A tryptophan set among arginines and lysines marks one edge of the site on this DUF4004 family protein. Beside it runs a largely helical surface of leucines, isoleucines and methionines, which a 77-residue minibinder covers with two helices.

Target: MSQDLISKKELLEITGISYGQLYRWKRKKLIPEEWFIKKSTFTGQETFFPKYKVIDRVEKIKNMKGDISLDSLADMLSPDLTEKIVSEKELKDRNIVSEATLEFTREEYGETKEFRFEQIISIYLLDKMFKSGKIGHSEGKIVFQLFSDKYQKFKGKNCELIFFRKMGVSSCCMVPDSKDVHFEETIKIMEIMNISELIEELKIKMF

Starting binder: SSPSGLTPEQEAGRQERMFMNRLQIFIIDESLAALAAELEEAKGKSEELEAEIRSAMAQYRILRRRAAAMLEAVKAQ

Structure prediction before any mutation:
Amino acid sequence: MSQDLISKKELLEITGISYGQLYRWKRKKLIPEEWFIKKSTFTGQETFFPKYKVIDRVEKIKNMKGDISLDSLADMLSPDLTEKIVSEKELKDRNIVSEATLEFTREEYGETKEFRFEQIISIYLLDKMFKSGKIGHSEGKIVFQLFSDKYQKFKGKNCELIFFRKMGVSSCCMVPDSKDVHFEETIKIMEIMNISELIEELKIKMF
Amino acid sequence: SSPSGLTPEQEAGRQERMFMNRLQIFIIDESLAALAAELEEAKGKSEELEAEIRSAMAQYRILRRRAAAMLEAVKAQ
């Protein structure tokens, strides 16, 4: 119930780490600075820690440093998502997309509870665009339809989506490089999304 | 909900992912430093060993870039 504290001396004795290791890990933000609790005692000022939290943390650091290989790091950091199927619950729980965006996708994909990577790309794209505040629900349908119909033409290539308006009417296009696209002066570019960069961001969030 | 708009469970998961990314970066940096020292010792002695060390260092640099990007993405959640 109450939080147990452990002194610095006791922590070092229990875990076997050095004073230098402890403070190096603090500087690297591996051990939260707020866990270093200064208290006045009859012998002067001493440092205490939340006992179970700090011991657990120190042991995790020791174990990974001792056991981790390049191949293990590569597995942990190498997201091959082409065959991955991800649940709607996982997308929500990991805060990858908002609930509003998931409701939108149910209208477009139906009652699918598991998604392939290409579907997750479209969902993530729409989430980013809806969060910008520049497009509405009906405009999201236009973006979704374009992506669904044409993205296959860009697989393996750089791809950008330009969302624009003319006199309040919305449209969008997909192009390899938006820097080569020039509009007449009445077109208002609302948003440019680099799909290739968005895919890399998505891979990182999923792993 | 928390100030970030996350539930307590989601915030705890976010903090654990941040910790793991920071630890991965820390281990990669130690490995790169050790490999750099090995490379200096190998110079002029074995072209094959130098190439192996450089190849390992290049792989660690790629993984470091990914871990750093993942950390920034988690911080932005």
């Amino acid at each position: 119930m109450s939080q147990d504290l452990i002194s610095k001396k006791e922590l070092l004795e229990i875990t076997g780490i050095s004073y230098g290791q402890l403070y190096r890990w603090k500087r690297k933000k591996l051990i939260p600075e707020e866990w270093f609790i200064k208290k006045s005692t009859f012998t002067g000022q001493e440092t205490f820690f939340p006992k179970y939290k700090v011991i657990d943390r120190v042991e995790k650091i020791k174990n990974m440093k001792g056991d981790i290989s390049l191949d293990s790091l590569a597995d942990m950091l190498s997201p091959d998502l082409t065959e991955k199927i991800v649940s709607e619950k996982e997308l929500k729980d990991r805060n990858i997309v908002s609930e509003a965006t998931l409701e939108f996708t149910r209208e477009e994909y139906g009652e699918t509870k598991e998604f392939r990577f290409e579907q997750i790309i479209s969902i993530y794209l729409l989430d980013k665009m809806f969060k910008s505040g520049k497009i509405g629900h009906s405009e999201g349908k236009i973006v979704f339809q374009l992506f669904s119909d044409k993205y296959q033409k860009f697989k393996g290539k750089n791809c950008e989506l330009i969302f624009f308006r003319k006199m309040g009417v919305s449209s969008c296009c997909m192009v390899p490089d938006s820097k080569d696209v020039h509009f007449e002066e009445t077109i208002k570019i609302m948003e440019i999304m680099n799909i290739s960069e968005l895919i890399e961001e998505l891979k990182i969030k999923m792993f | 909900s928390s100030p970030s708009g996350l539930t307590p469970e989601q915030e705890a998961g976010r903090q654990e992912r941040m910790f793991m990314n920071r630890l991965q970066i820390f281990i990669i940096d130690e490995s790169l430093a050790a490999l750099a020292a090995e490379l200096e010792e190998a110079k002029g002695k074995s072209e094959e060993l130098e190439a192996e060390i450089r190849s390992a260092m290049a792989q660690y640099r790629i993984l470091r870039r990914r871990a750093a990007a993942m950390l920034e993405a988690v911080k932005a959640q």

Every structure and every change in binding described here comes from a computer model assessing predicted interfaces, with nothing measured. Each round edits the working design, initially the starting binder, and is compared with it.

The first round tries L23P with Y60W, for a large predicted loss. Binder L23, on helix 1, normally lies against target L30, I61 and M64, and binder Y60, on helix 2, against target L70 and L73. The variant has no reliable pose. Proline may disrupt the helix, though the bulkier tryptophan could contribute.

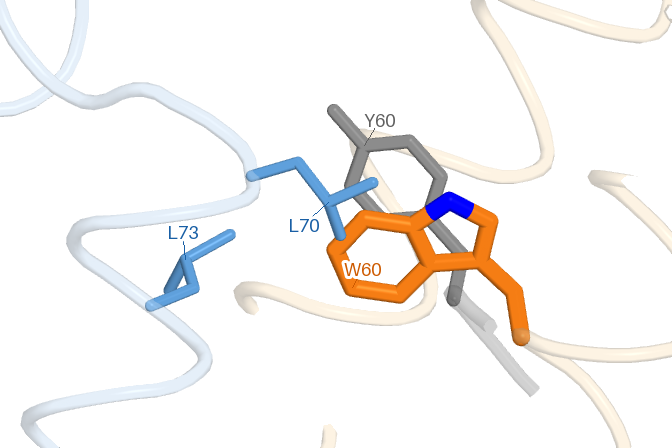
Y60W laid onto the earlier pose near target L70 and L73, with the old side chain gray, the new one orange and target residues blue. The close-ups each come from a single predicted structure, whose polar contacts are dashed; the text goes by what most predictions agree on, which may be fewer bonds.

R17M with F19Y scores far below the working design. Position 17 has no stable contact either way. Binder F19 nestles among target L30, R57, K60 and I61, whereas tyrosine keeps only L30 and R57, and binder E16 switches its salt bridge from target K60 to R57. The added hydroxyl may fit this pocket poorly.

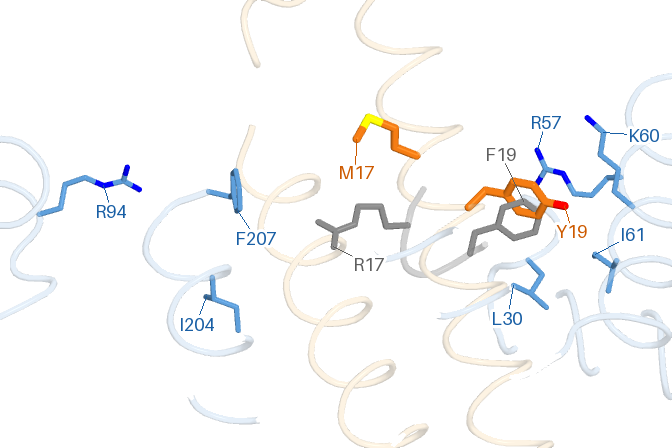
F19Y and R17M with target L30, R57, K60, I61 and F207.

R22H and I28K together are expected to reduce affinity sharply. Histidine replaces an arginine that rests on target K29 despite their like charges, while lysine replaces an isoleucine grazing target L73 and L77. No dependable pose emerges, but a charge beside those leucines is a plausible cost.

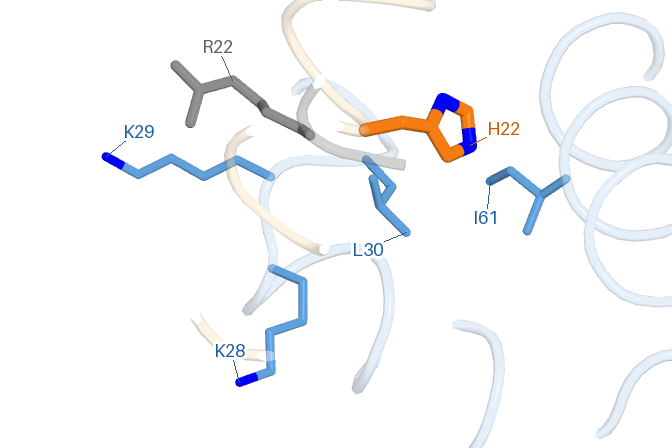
R22H laid onto the earlier pose beside target K28, K29 and L30.

Combining R17I, F19L and R66K brings a large predicted loss. Binder R17 has no settled partner, and binder R66 only brushes target L77, S78 and P79. Suspicion therefore falls on losing the F19 ring, although the model cannot place this variant confidently.

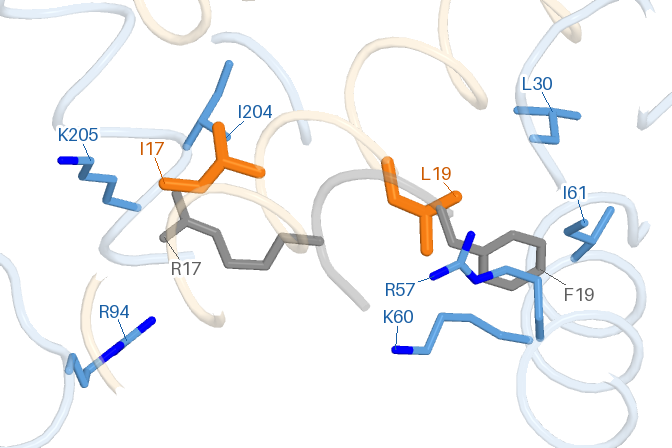
F19L and R17I with target L30, R57, K60, I61 and R94.

With E16A, L63G and A69L, the design scores far lower. Alanine cannot keep the salt bridge to target K60, glycine removes a side chain covering target L73, A74 and L77, and leucine adds bulk against target I204. Glycine also tends to weaken helices. The pose is uncertain, and the causes cannot be separated.

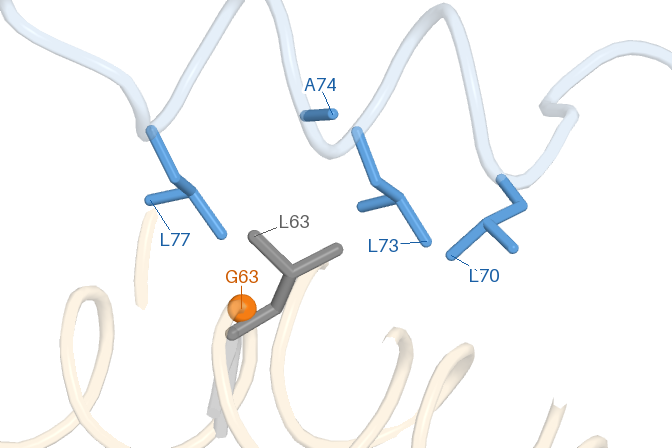
L63G laid onto the earlier pose, facing target L70, L73, A74 and L77.

L23I, F26L and A67T give a steep predicted loss, again without a trustworthy pose. Binder F26 spans target R24, W25, K28, L30 and K65, a spread that leucine may be too small to cover. The other edits put beta-branched side chains, less comfortable in helices, against target M64 and L77 respectively.

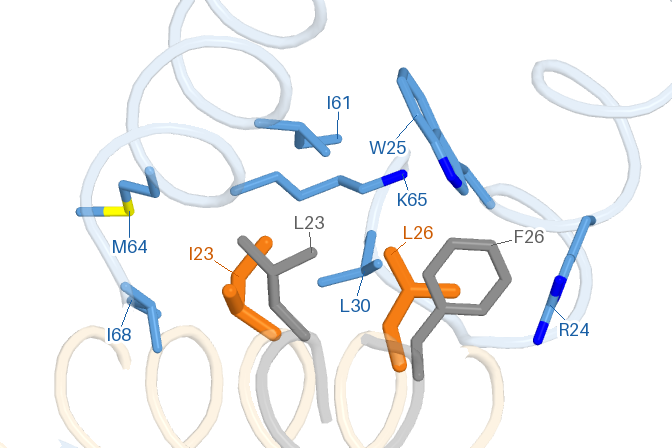
F26L and L23I among target R24, W25, L30, I61, M64 and K65.

Next, R22V with I27F is expected to reduce affinity greatly. Valine gives up target K29 and only skims L30. Phenylalanine meets the same target M64, K65 and I68 as isoleucine did, but binder F26 and E30 lose K65, and binder M20 loses M64. The larger ring may be displacing its neighbors.

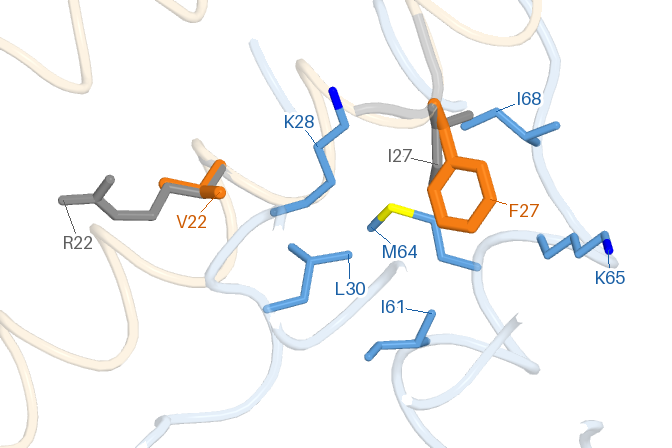
I27F and R22V, with the old binder laid onto the new pose, near target L30, M64, K65 and I68.

R17H, F19N and R22Q score far below the working design. Asparagine puts a small polar group where the ring met target L30 and I61, and glutamine removes the like charge beside target K29. No firm pose results, so any relief of that repulsion appears to be outweighed.

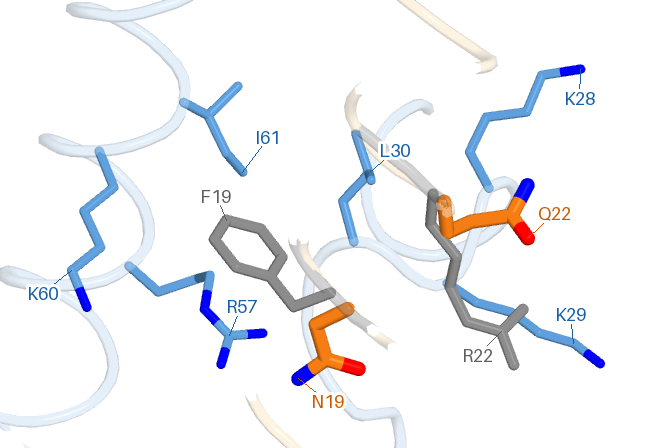
F19N and R22Q laid onto the earlier pose near target K29, L30, R57 and I61.

A round of Q10N, Y60R and L63A yields a large predicted loss and no convincing pose. Binder Q10 has no regular contact at this stage. The other edits probably strip hydrophobic cover from target L70, L73, A74 and L77, replacing a ring with a charge and a leucine with a methyl group.

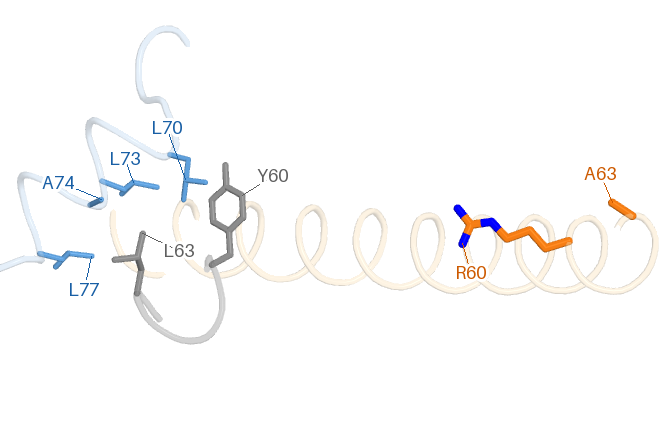
L63A and Y60R laid onto the earlier pose opposite target L70, L73, A74 and L77.

N21V, A56E and M70I produce a predicted gain, and all are carried forward. Valine reaches target F207, which asparagine did not steadily touch. Isoleucine keeps methionine's contacts with target L77 and F207 and adds I204, while position 56 stays clear of the target. Binder Q10 now hydrogen-bonds to target D93, and binder R17 to the F207 backbone. Better nonpolar packing around F207 is a likely explanation, though no edit is tested alone.

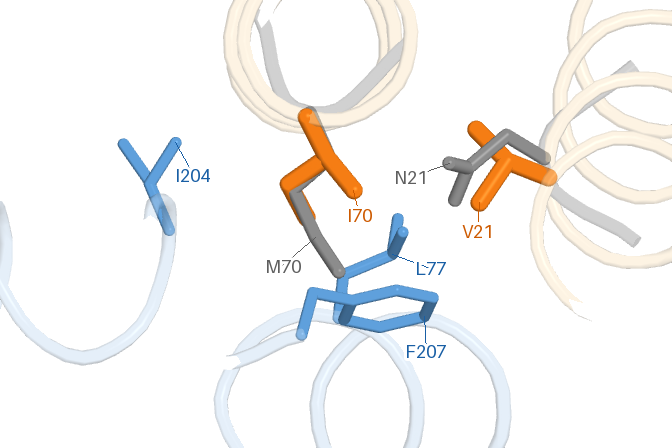
M70I and N21V around target L77, I204 and F207.

L63Y with A67W scores far below this new working design. Tyrosine loses target L73, while tryptophan extends beyond target L77 to M76 and F207. Binder Q24 also loses L73, and the hydrogen bonds from binder Q10 and R17 disappear. The extra bulk may prevent the helices from seating closely.

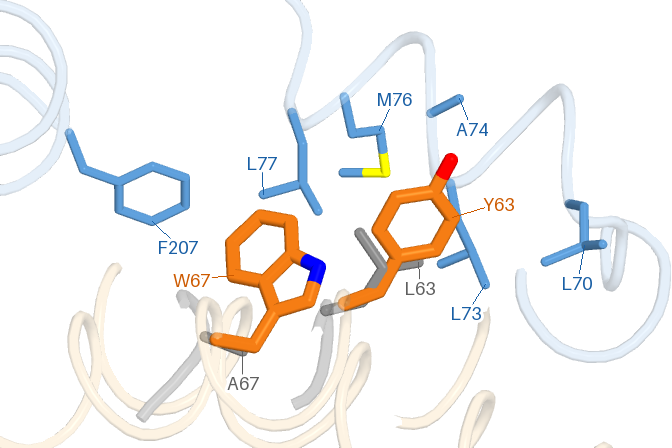
L63Y and A67W against target L73, M76, L77 and F207.

F19H and I70L are expected to reduce affinity severely. Histidine offers a smaller, more polar ring to the pocket at target L30 and I61, and leucine changes the branching against target L77, I204 and F207. With the pose unresolved, either could matter, but every replacement of binder F19 so far has accompanied a large predicted loss.

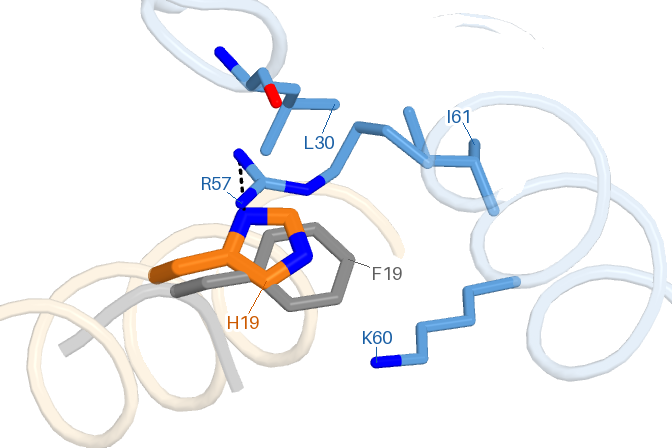
F19H with target L30, R57, K60 and I61.

Pairing R66T with A73M gives a predicted loss. By now binder R66 lies along target L77 and S78, hydrogen-bonds to the L77 backbone and forms a salt bridge with target E200. Threonine retains just a hydrogen bond to E200. Methionine reaches target F207, where alanine only grazed I204, but this apparently fails to compensate, and the hydrogen bonds from binder Q10 and R17 are lost too.

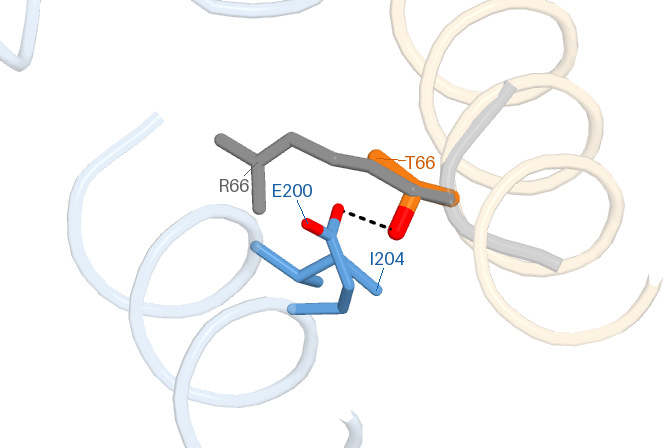
R66T near target E200 and I204, with the old binder laid onto the new pose.

Y60K with A73V scores far lower than the working design. Lysine trades tyrosine's contact with target L70 for a salt bridge to target D67, and valine settles against target I204. The binder shifts, losing its hydrogen bonds to target D93 and the F207 backbone. An exposed ion pair may be a poor substitute for a ring on leucine.

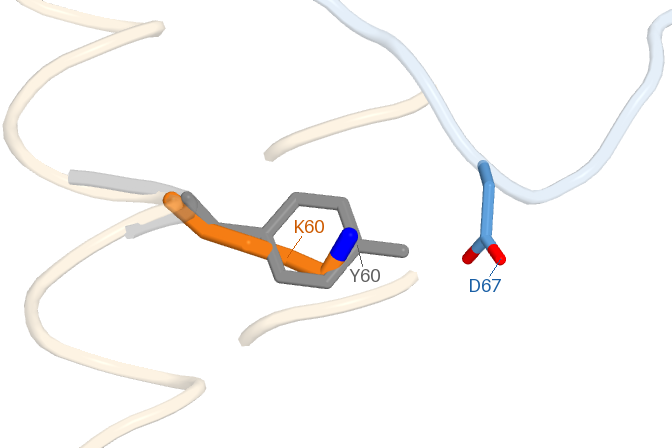
Y60K with target D67, the old binder laid onto the new pose.

Q24L and A33E are expected to enhance affinity, and both join the working design. Glutamine lay against target L73, M76 and L77. Leucine keeps M76 and L77, and plausibly suits these nonpolar neighbors better than an amide does. Glutamate adds a salt bridge to target R24 where alanine had no lasting contact, while binder I27 lets go of target I68.

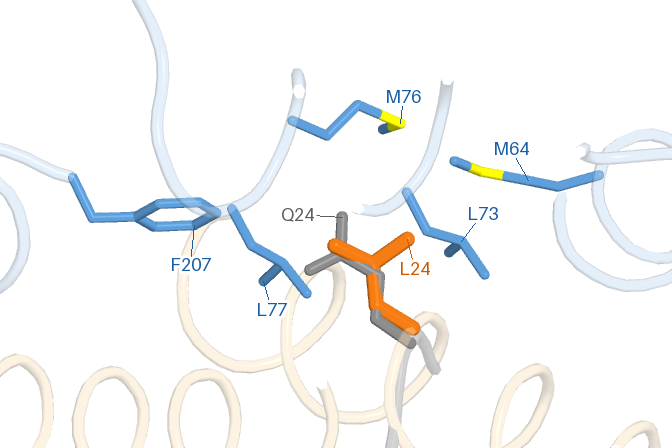
Q24L beside target L73, M76 and L77.

E33A, K45Q and I62T leave predicted binding about level, so the working design stands. Alanine removes the bridge to target R24, and neither loop position 45 nor helix position 62 engages the target before or after. Unless these edits offset one another, the bridge adds little and Q24L accounts for most of the preceding predicted gain.

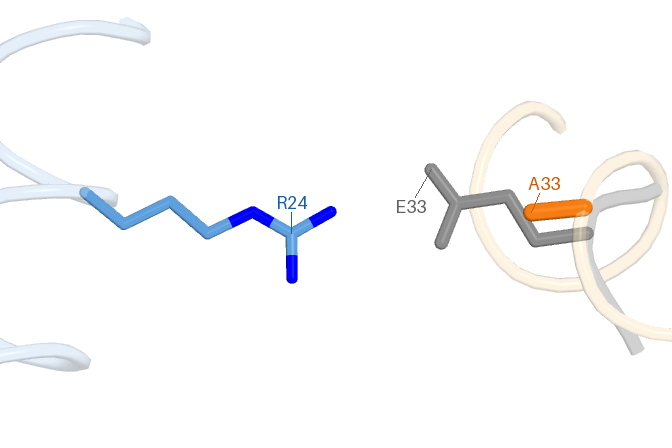
E33A opposite target R24.

E16Y, M20I and R66Q score below the working design. Tyrosine gives up the salt bridge to target K60, and isoleucine scarcely reaches target M64, on which methionine rested. Glutamine only brushes target L77, losing arginine's hydrogen bonds to L77 and S78 and its bridge to E200. Any of these could contribute, as could the contacts lost by binder Q10 and Q77.

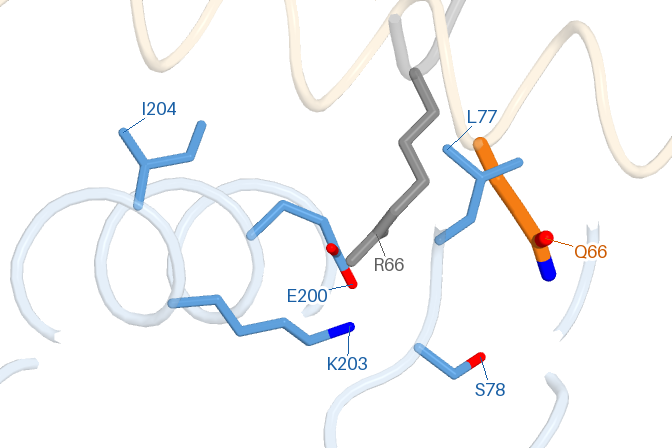
R66Q near target L77, S78 and E200.

The best design overall carries N21V, Q24L, A33E, A56E and M70I. It scores above the start and has a confidently predicted interface.

Final binder: SSPSGLTPEQEAGRQERMFMVRLLIFIIDESLEALAAELEEAKGKSEELEAEIRSEMAQYRILRRRAAAILEAVKAQ

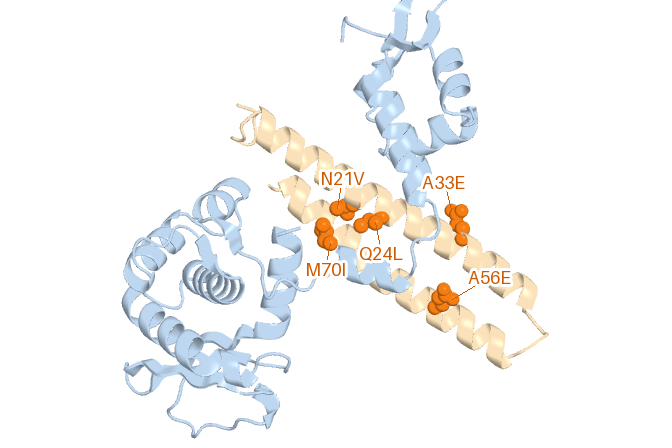
The whole final complex, with the target pale blue, the binder pale orange and side chains that differ from the start as orange spheres.

The predictions favor a closely fitted hydrophobic face, with the caution that every round combines edits. On binder helix 1, they favor phenylalanine at 19 for the pocket at target L30 and I61, and at 26 beside target W25, with M20, L23 and I27 covering target M64. On helix 2, binder Y60 and L63 cover the target's L70 to L77 stretch, and position 67 stays small. The predicted gains come with medium-sized aliphatic side chains, binder V21, L24 and I70, around target M76, L77, I204 and F207.

At the rim, the model favors keeping a long, basic R66 on the binder for target S78 and E200, and an acidic E16 for target K60, while binder E33 looks optional. The changes to avoid, on this evidence, are proline or glycine in the contact helices, polar or smaller replacements for F19, charges at binder 28 or 60, and larger rings at binder 27, 63 or 67.